The target was a tail fiber assembly protein from Enterobacter, possibly a single domain of it.

Target sequence: MKTLGKFTRYTPTDKSRISEATFISELTGRGVIFLKDEKNVDWYDAQKTFTPDTMKVVFDDDNVIRFFSTDASMLNPVDMFVGELPLSDVPDGINIYGEWIFDQGKVVRRKYSKDELINMAEGQKKSLLNVAKEAIAPLQDAVDMNVSTKEEEQLLVEWKKYRVLLNRVNTSIAPDIEWPTVPN

Starting minibinder sequence: QKASDLSEEELKEVLKEKVPEFVKDPKDRAMIMKILNGEVDDIVSNELRKFLKFTKAVIEELD

Modelled complex:
Amino acid sequence: MKTLGKFTRYTPTDKSRISEATFISELTGRGVIFLKDEKNVDWYDAQKTFTPDTMKVVFDDDNVIRFFSTDASMLNPVDMFVGELPLSDVPDGINIYGEWIFDQGKVVRRKYSKDELINMAEGQKKSLLNVAKEAIAPLQDAVDMNVSTKEEEQLLVEWKKYRVLLNRVNTSIAPDIEWPTVPN
Amino acid sequence: QKASDLSEEELKEVLKEKVPEFVKDPKDRAMIMKILNGEVDDIVSNELRKFLKFTKAVIEELD
Repeated sequence: MKTLGKFTRYTPTDKSRISEATFISELTGRGVIFLKDEKNVDWYDAQKTFTPDTMKVVFDDDNVIRFFSTDASMLNPVDMFVGELPLSDVPDGINIYGEWIFDQGKVVRRKYSKDELINMAEGQKKSLLNVAKEAIAPLQDAVDMNVSTKEEEQLLVEWKKYRVLLNRVNTSIAPDIEWPTVPN
Repeated sequence: QKASDLSEEELKEVLKEKVPEFVKDPKDRAMIMKILNGEVDDIVSNELRKFLKFTKAVIEELD
């Protein structure tokens, strides 16, 4: 199983690649991108060295997976690396949304720093407080205008209790946070 | 009519017409059509090889 890269753009000097690039550029009006790794191996040649029926993952400098395919020819690893692993080793739920990393031949969930976890928890707390605010406002108006139903009064109490508990949530202990249950 | 008798625009139109016959994979068809329609900024080496294989096959049929 191979880990290749970093692949970066280059201008080829061999006659064959130059002729092919010239033909395509004249026909289409577009430039042709060639990629090579730090060992001067062109990406087209490097992809021939993969084992058949493996997964190829493209990952950045932070090891975050950005693309993957069983067909390496579908991948364009500009300024990135390519890792190879057996299909059986690919975790369920792999995606390209920054949640997965390639680490020493393995695809694993991205670990967030303590600061990142705290920031995520602060965002969640803010979002839930906004939901509570929007739920409370019309219920409070109904009570204040003396037109509330019994059900509205009960729901208002539940949302206010929820908001009190939510304001008390300590995000500095992320991810070990117990969130209060959202009212129905 | 030989491929060498065609202008670049004429060759491009013949290539577009021949895509369904010569290219079976839908992803490859879409990629080749994007190249022919000028809907890509630059062409990477793998796209180049697939495009050249397709164009060579069409040119050989014309000749």

All structures and effects described here were predicted computationally and assessed at the binding interface, not measured.

The first variant changed K to R at position 27, in the binder's second helix, and was expected to leave affinity about the same. Both side chains rested against target M74, so one long, positively charged residue simply took over the contact of another. The starting design remained the parent, the best design so far and the basis for comparison.

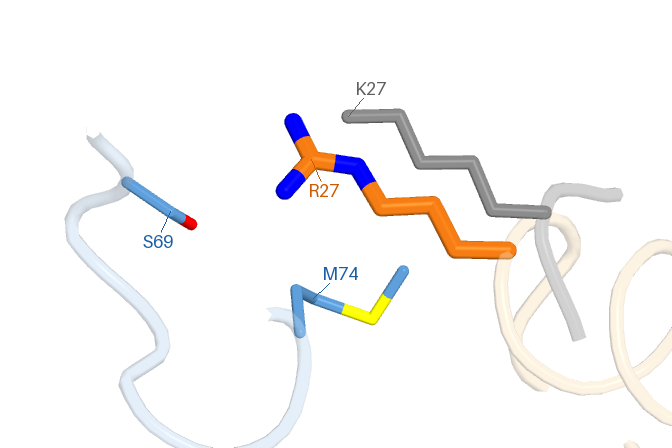
K to R at binder position 27 near target S69 and M74, with the old side chain in gray, the new one in orange and target residues in blue. The close-ups each come from a single predicted structure, whose polar contacts are dashed; the description keeps to bonds found in a majority of the models.

Mutating I to M at position 43, in the loop between the second and third helices, was expected to reduce affinity. In the parent, I43 lay against target I24, T28 and V32, while its backbone formed hydrogen bonds with the backbone of target G31 and I33. Methionine could not be placed reliably. The branched, less flexible isoleucine may have been better at holding the loop against the target, and it was retained.

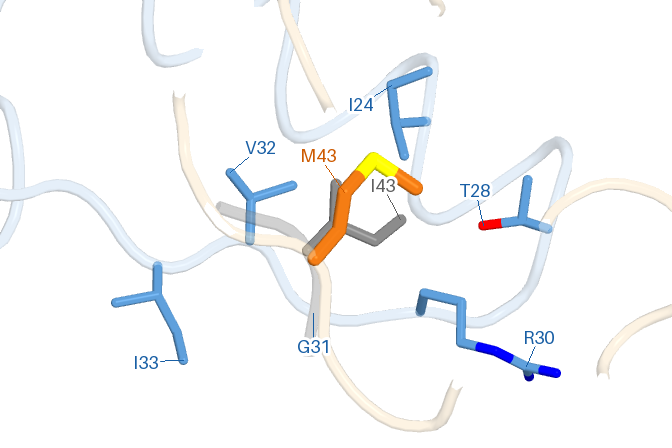
I to M at binder position 43, with target I24, T28 and R30 to I33.

With K to L at position 27, little change in affinity was predicted. Leucine gave up the contact with target M74 and found no consistent partner, while binder K56 gained a salt bridge to target E20. Either these changes offset each other or the M74 contact mattered little in this design. The mutation was not kept.

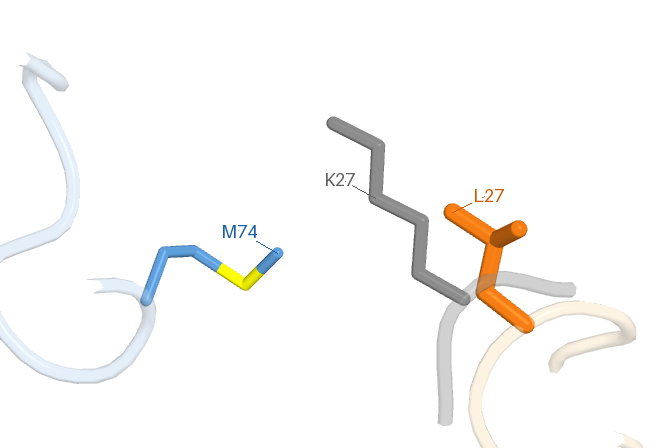
K to L at binder position 27, with target M74.

A reduction in affinity was expected from N to L at position 46, at the start of the third helix. The asparagine had sat against target S73 and formed hydrogen bonds to its backbone and to target Q47. Leucine's placement was uncertain, but its side chain cannot form such bonds, which probably made it a poor match for this polar site. The parent kept N46.

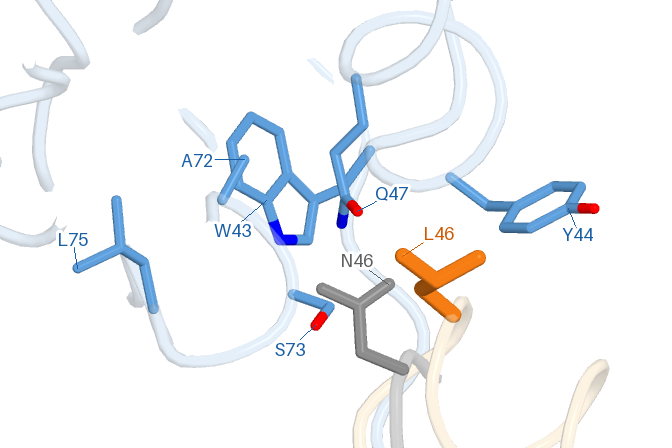
N to L at binder position 46, among target residues including Q47, A72, S73 and L75.

The change of L to F at position 48, in the third helix, was expected to enhance affinity greatly. Leucine had contacted a hydrophobic patch formed by target I24, V32 and F34. Phenylalanine preserved these contacts and also reached target E20 and A21, suggesting that the larger ring filled the space between the target's helix and loop more completely. Elsewhere, binder L11 met target L27, binder V44 met target L35, and binder R49 formed a salt bridge with target D42, although binder I43 and L52 lost touch with target V32 and F23, respectively. This variant became the parent.

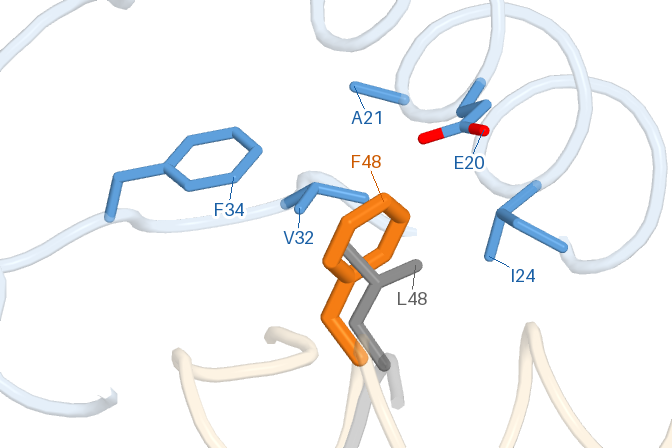
L to F at binder position 48, with target E20, A21, I24, V32 and F34.

Predicted affinity was essentially unchanged by D to E at loop position 42. Both residues leaned on target I33, but the longer glutamate exchanged a hydrogen bond to the backbone of target G31 for a salt bridge with target R9. The trade appeared to be roughly even, and D42 stayed in the binder.

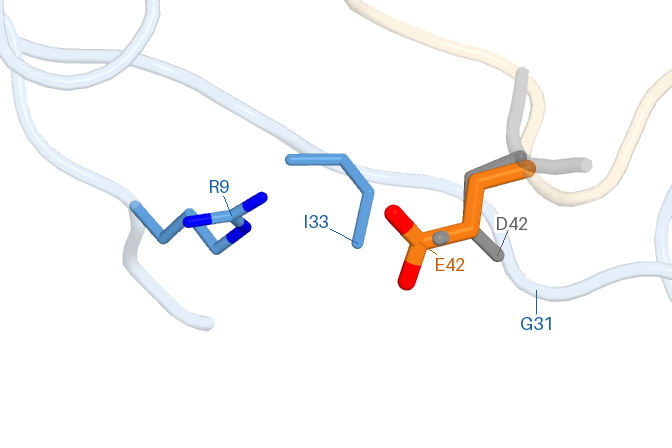
D to E at binder position 42, with target R9, G31 and I33.

The next variant, I to Y at position 35 in the second helix, was expected to reduce affinity sharply. Isoleucine had made contact with target T28, whereas the tyrosine had no well-defined position. A bulky ring with a polar tip may not have fitted there, although the uncertain structure could not establish this. The variant was set aside.

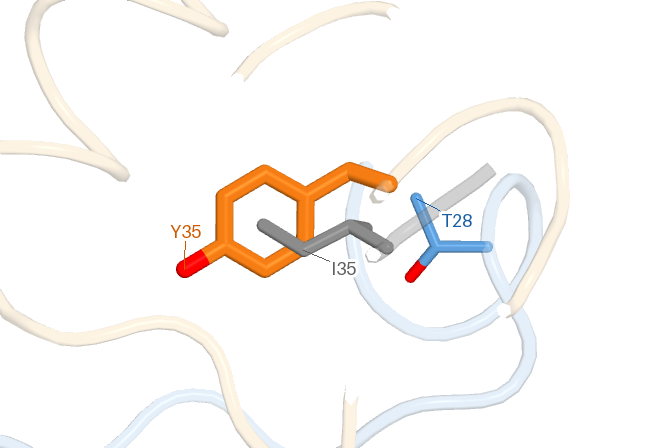
I to Y at binder position 35, with target T28.

For L to Y at position 52, in the third helix, a large reduction in affinity was predicted. Tyrosine maintained leucine's contacts with target E20 and I24 and added target F23, and binder S45 gained a hydrogen bond to target D42. However, the salt bridge between binder K56 and target E20, present in this parent, disappeared. The larger ring may have disturbed the arrangement around E20 at a cost that the added contacts did not repay. Leucine was retained.

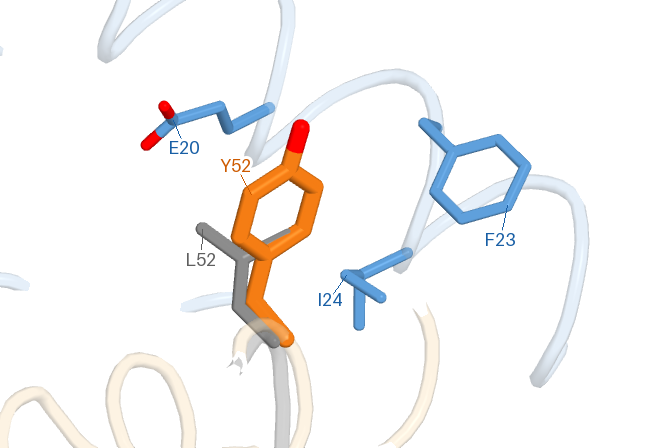
L to Y at binder position 52, with target E20, F23 and I24.

Changing D to Q at loop position 41 was expected to reduce affinity. Either residue only grazed target R30 and G31, so direct contacts did not explain the result. The neighboring binder D42 did lose its hydrogen bond to the backbone of target G31, hinting that D41 helped to shape the loop. The parent was left as it was.

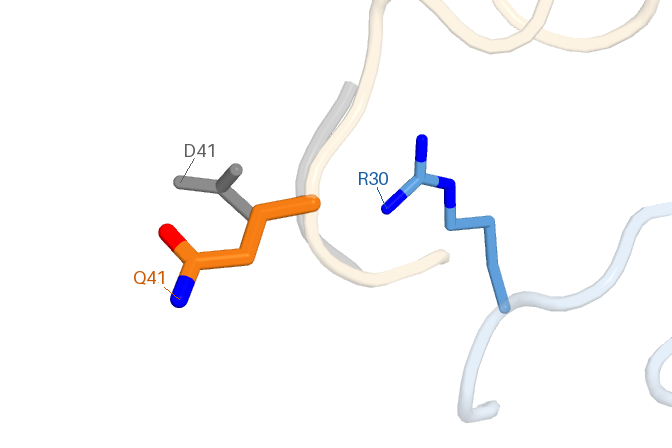
D to Q at binder position 41, with target R30.

The mutation of K to R at position 27, now made in the parent carrying F48, was expected to enhance affinity. Arginine lay against target M74 as lysine had, and the differences arose elsewhere. Binder N46 and K50 gained hydrogen bonds to the backbone of target A72 and S73, respectively, while binder R49 lost its salt bridge to target D42. Arginine may have helped the binder settle against this short target helix. Since the same mutation had been neutral in the starting design, its benefit appeared to depend on F48. The variant, with both R27 and F48, became the parent.

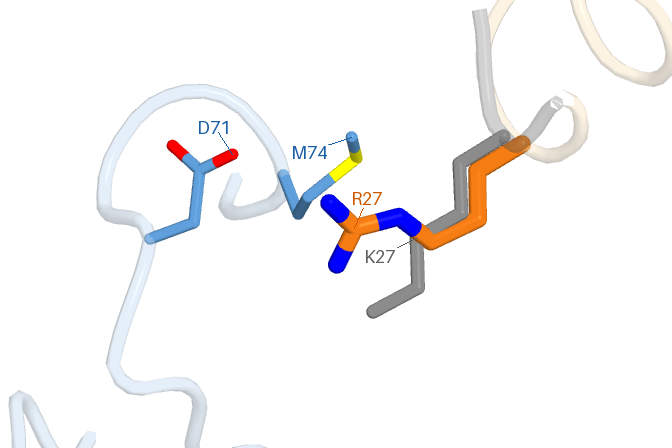
K to R at binder position 27, with target D71 and M74.

Affinity was expected to fall with N to T at position 46. Threonine still touched target S73 and kept the hydrogen bond to target Q47, but it lacked asparagine's bonds to the backbone of target A72, S73 and L75. Binder K50 also lost its bond to the S73 backbone, and binder E8 came near the similarly charged target E26. A shorter polar side chain apparently could not sustain the whole network, and it was not adopted.

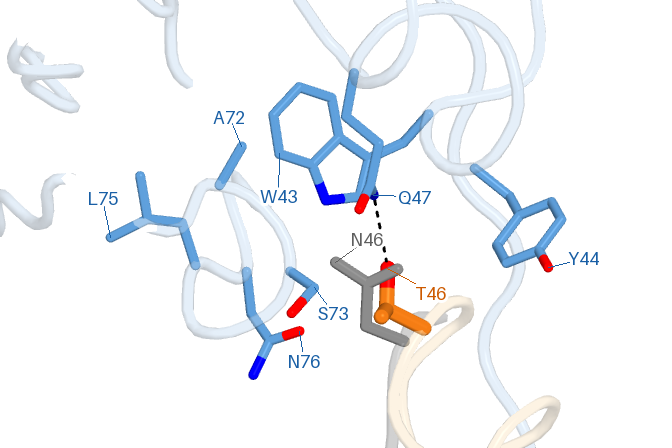
N to T at binder position 46, among target residues including Q47, A72, S73 and L75.

At the same position, N to Q was expected to reduce affinity substantially. Glutamine touched target Y44 and S73 but made none of asparagine's hydrogen bonds. Contacts were also lost between binder R27 and target M74, and between binder V44 and target I33 and L35. Taken with the leucine and threonine variants, this suggested that the site required an amide at a particular reach, with even an extra methylene being too much. N46 was again retained.

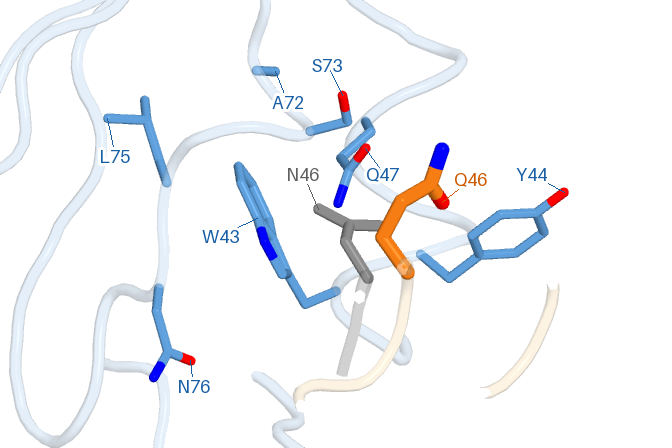
N to Q at binder position 46, among target residues including Y44, Q47 and S73.

A variant with K to Y at position 50, in the third helix, had much lower predicted affinity than the parent. Lysine had lain along target S73, forming hydrogen bonds with both its side chain and its backbone. Tyrosine made no lasting contact with the target, and binder S45 lost its contact with target L35. The rigid ring probably could not follow the flexible lysine's path to S73, so K50 stayed.

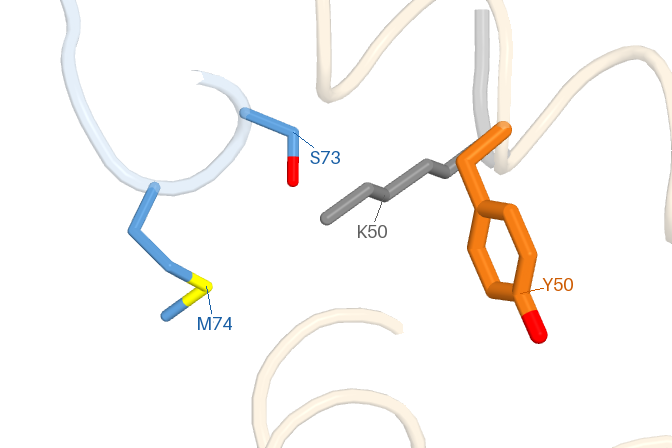
K to Y at binder position 50, with target S73 and M74.

Mutating F to L at position 51, also in the third helix, was expected neither to enhance nor to reduce affinity appreciably. Phenylalanine had contacted target I24 and T28, whereas leucine reached only I24, and binder E8 approached the negative charge of target E26. A smaller hydrophobic residue seemed adequate here, but it offered no advantage and was not carried forward.

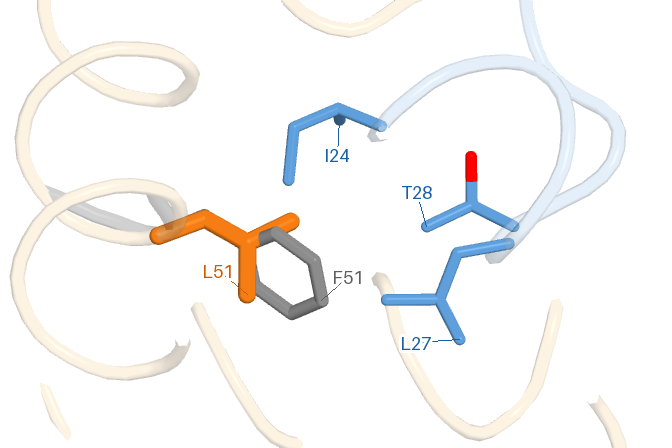
F to L at binder position 51, with target I24, L27 and T28.

Expected affinity held roughly steady after V to A at position 19, in the first helix. Neither residue engaged the target consistently, which probably explained the tolerance. Binder E8 again moved close to target E26 without an evident penalty. The parent was unchanged.

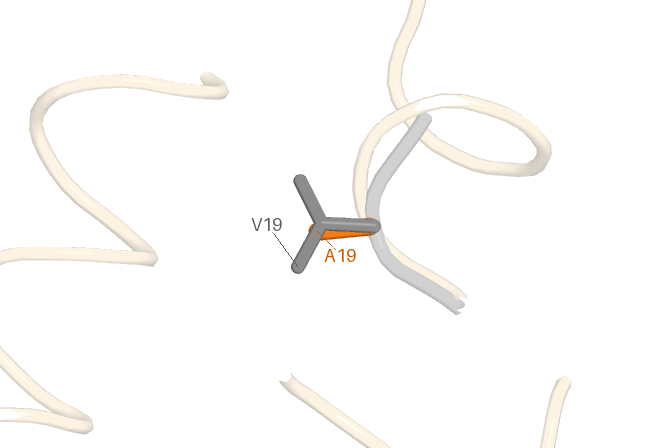
V to A at binder position 19, with no target residue near enough to be drawn.

The mutation of F to K at position 48 was expected to reduce affinity greatly. Lysine still lay against target I24, V32 and F34 and formed a salt bridge with target E20, but no longer reached target A21. Binder I43 shifted from target T28 to V32, and binder L52 regained target F23, while binder R27 and V44 lost target M74 and L35, respectively. The salt bridge presumably could not compensate for removing the ring and bringing a charge onto a hydrophobic patch. The mutation was rejected.

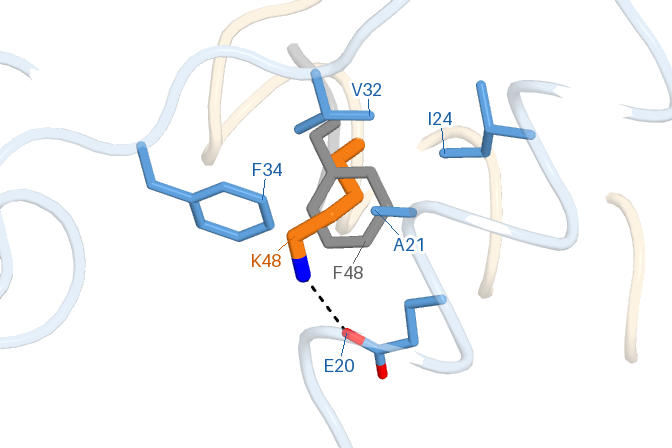
F to K at binder position 48, with target E20, A21, I24, V32 and F34.

The best design overall therefore combined L to F at position 48 with K to R at position 27. Its interface was modelled with confidence, and its predicted affinity was far higher than that of the starting design.

Final minibinder sequence: QKASDLSEEELKEVLKEKVPEFVKDPRDRAMIMKILNGEVDDIVSNEFRKFLKFTKAVIEELD

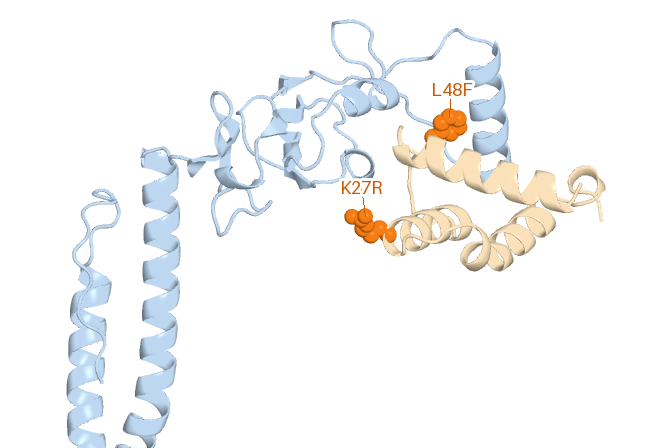
The whole final complex, with the target in pale blue, the binder in pale orange and the side chains that differ from the start as orange spheres.

Taken together, the predictions favored a binder that engaged this target mainly through its third helix and the preceding loop. On the hydrophobic surface around target I24, V32 and F34, they preferred phenylalanine at binder position 48 to the smaller leucine or the charged lysine. Nearby, they favored isoleucine at positions 35 and 43 and leucine at 52, while position 51 accepted either phenylalanine or leucine. The binder loop paired its backbone with target G31 and I33, and fared better with aspartate than glutamine at 41, whereas either acidic residue served at 42.

At the polar site formed by target Q47 and A72 to L75, the predictions favored asparagine at binder position 46 and lysine at 50, both able to form hydrogen bonds with the target backbone. Once F48 was present, they also favored arginine at 27, beside target M74. They argued against tyrosine at 35, 50 or 52, methionine at 43, and a shorter, longer or nonpolar side chain at 46. An added contact or salt bridge did not by itself enhance predicted affinity, and the favored side chains appeared to be those that matched their site in both size and polarity.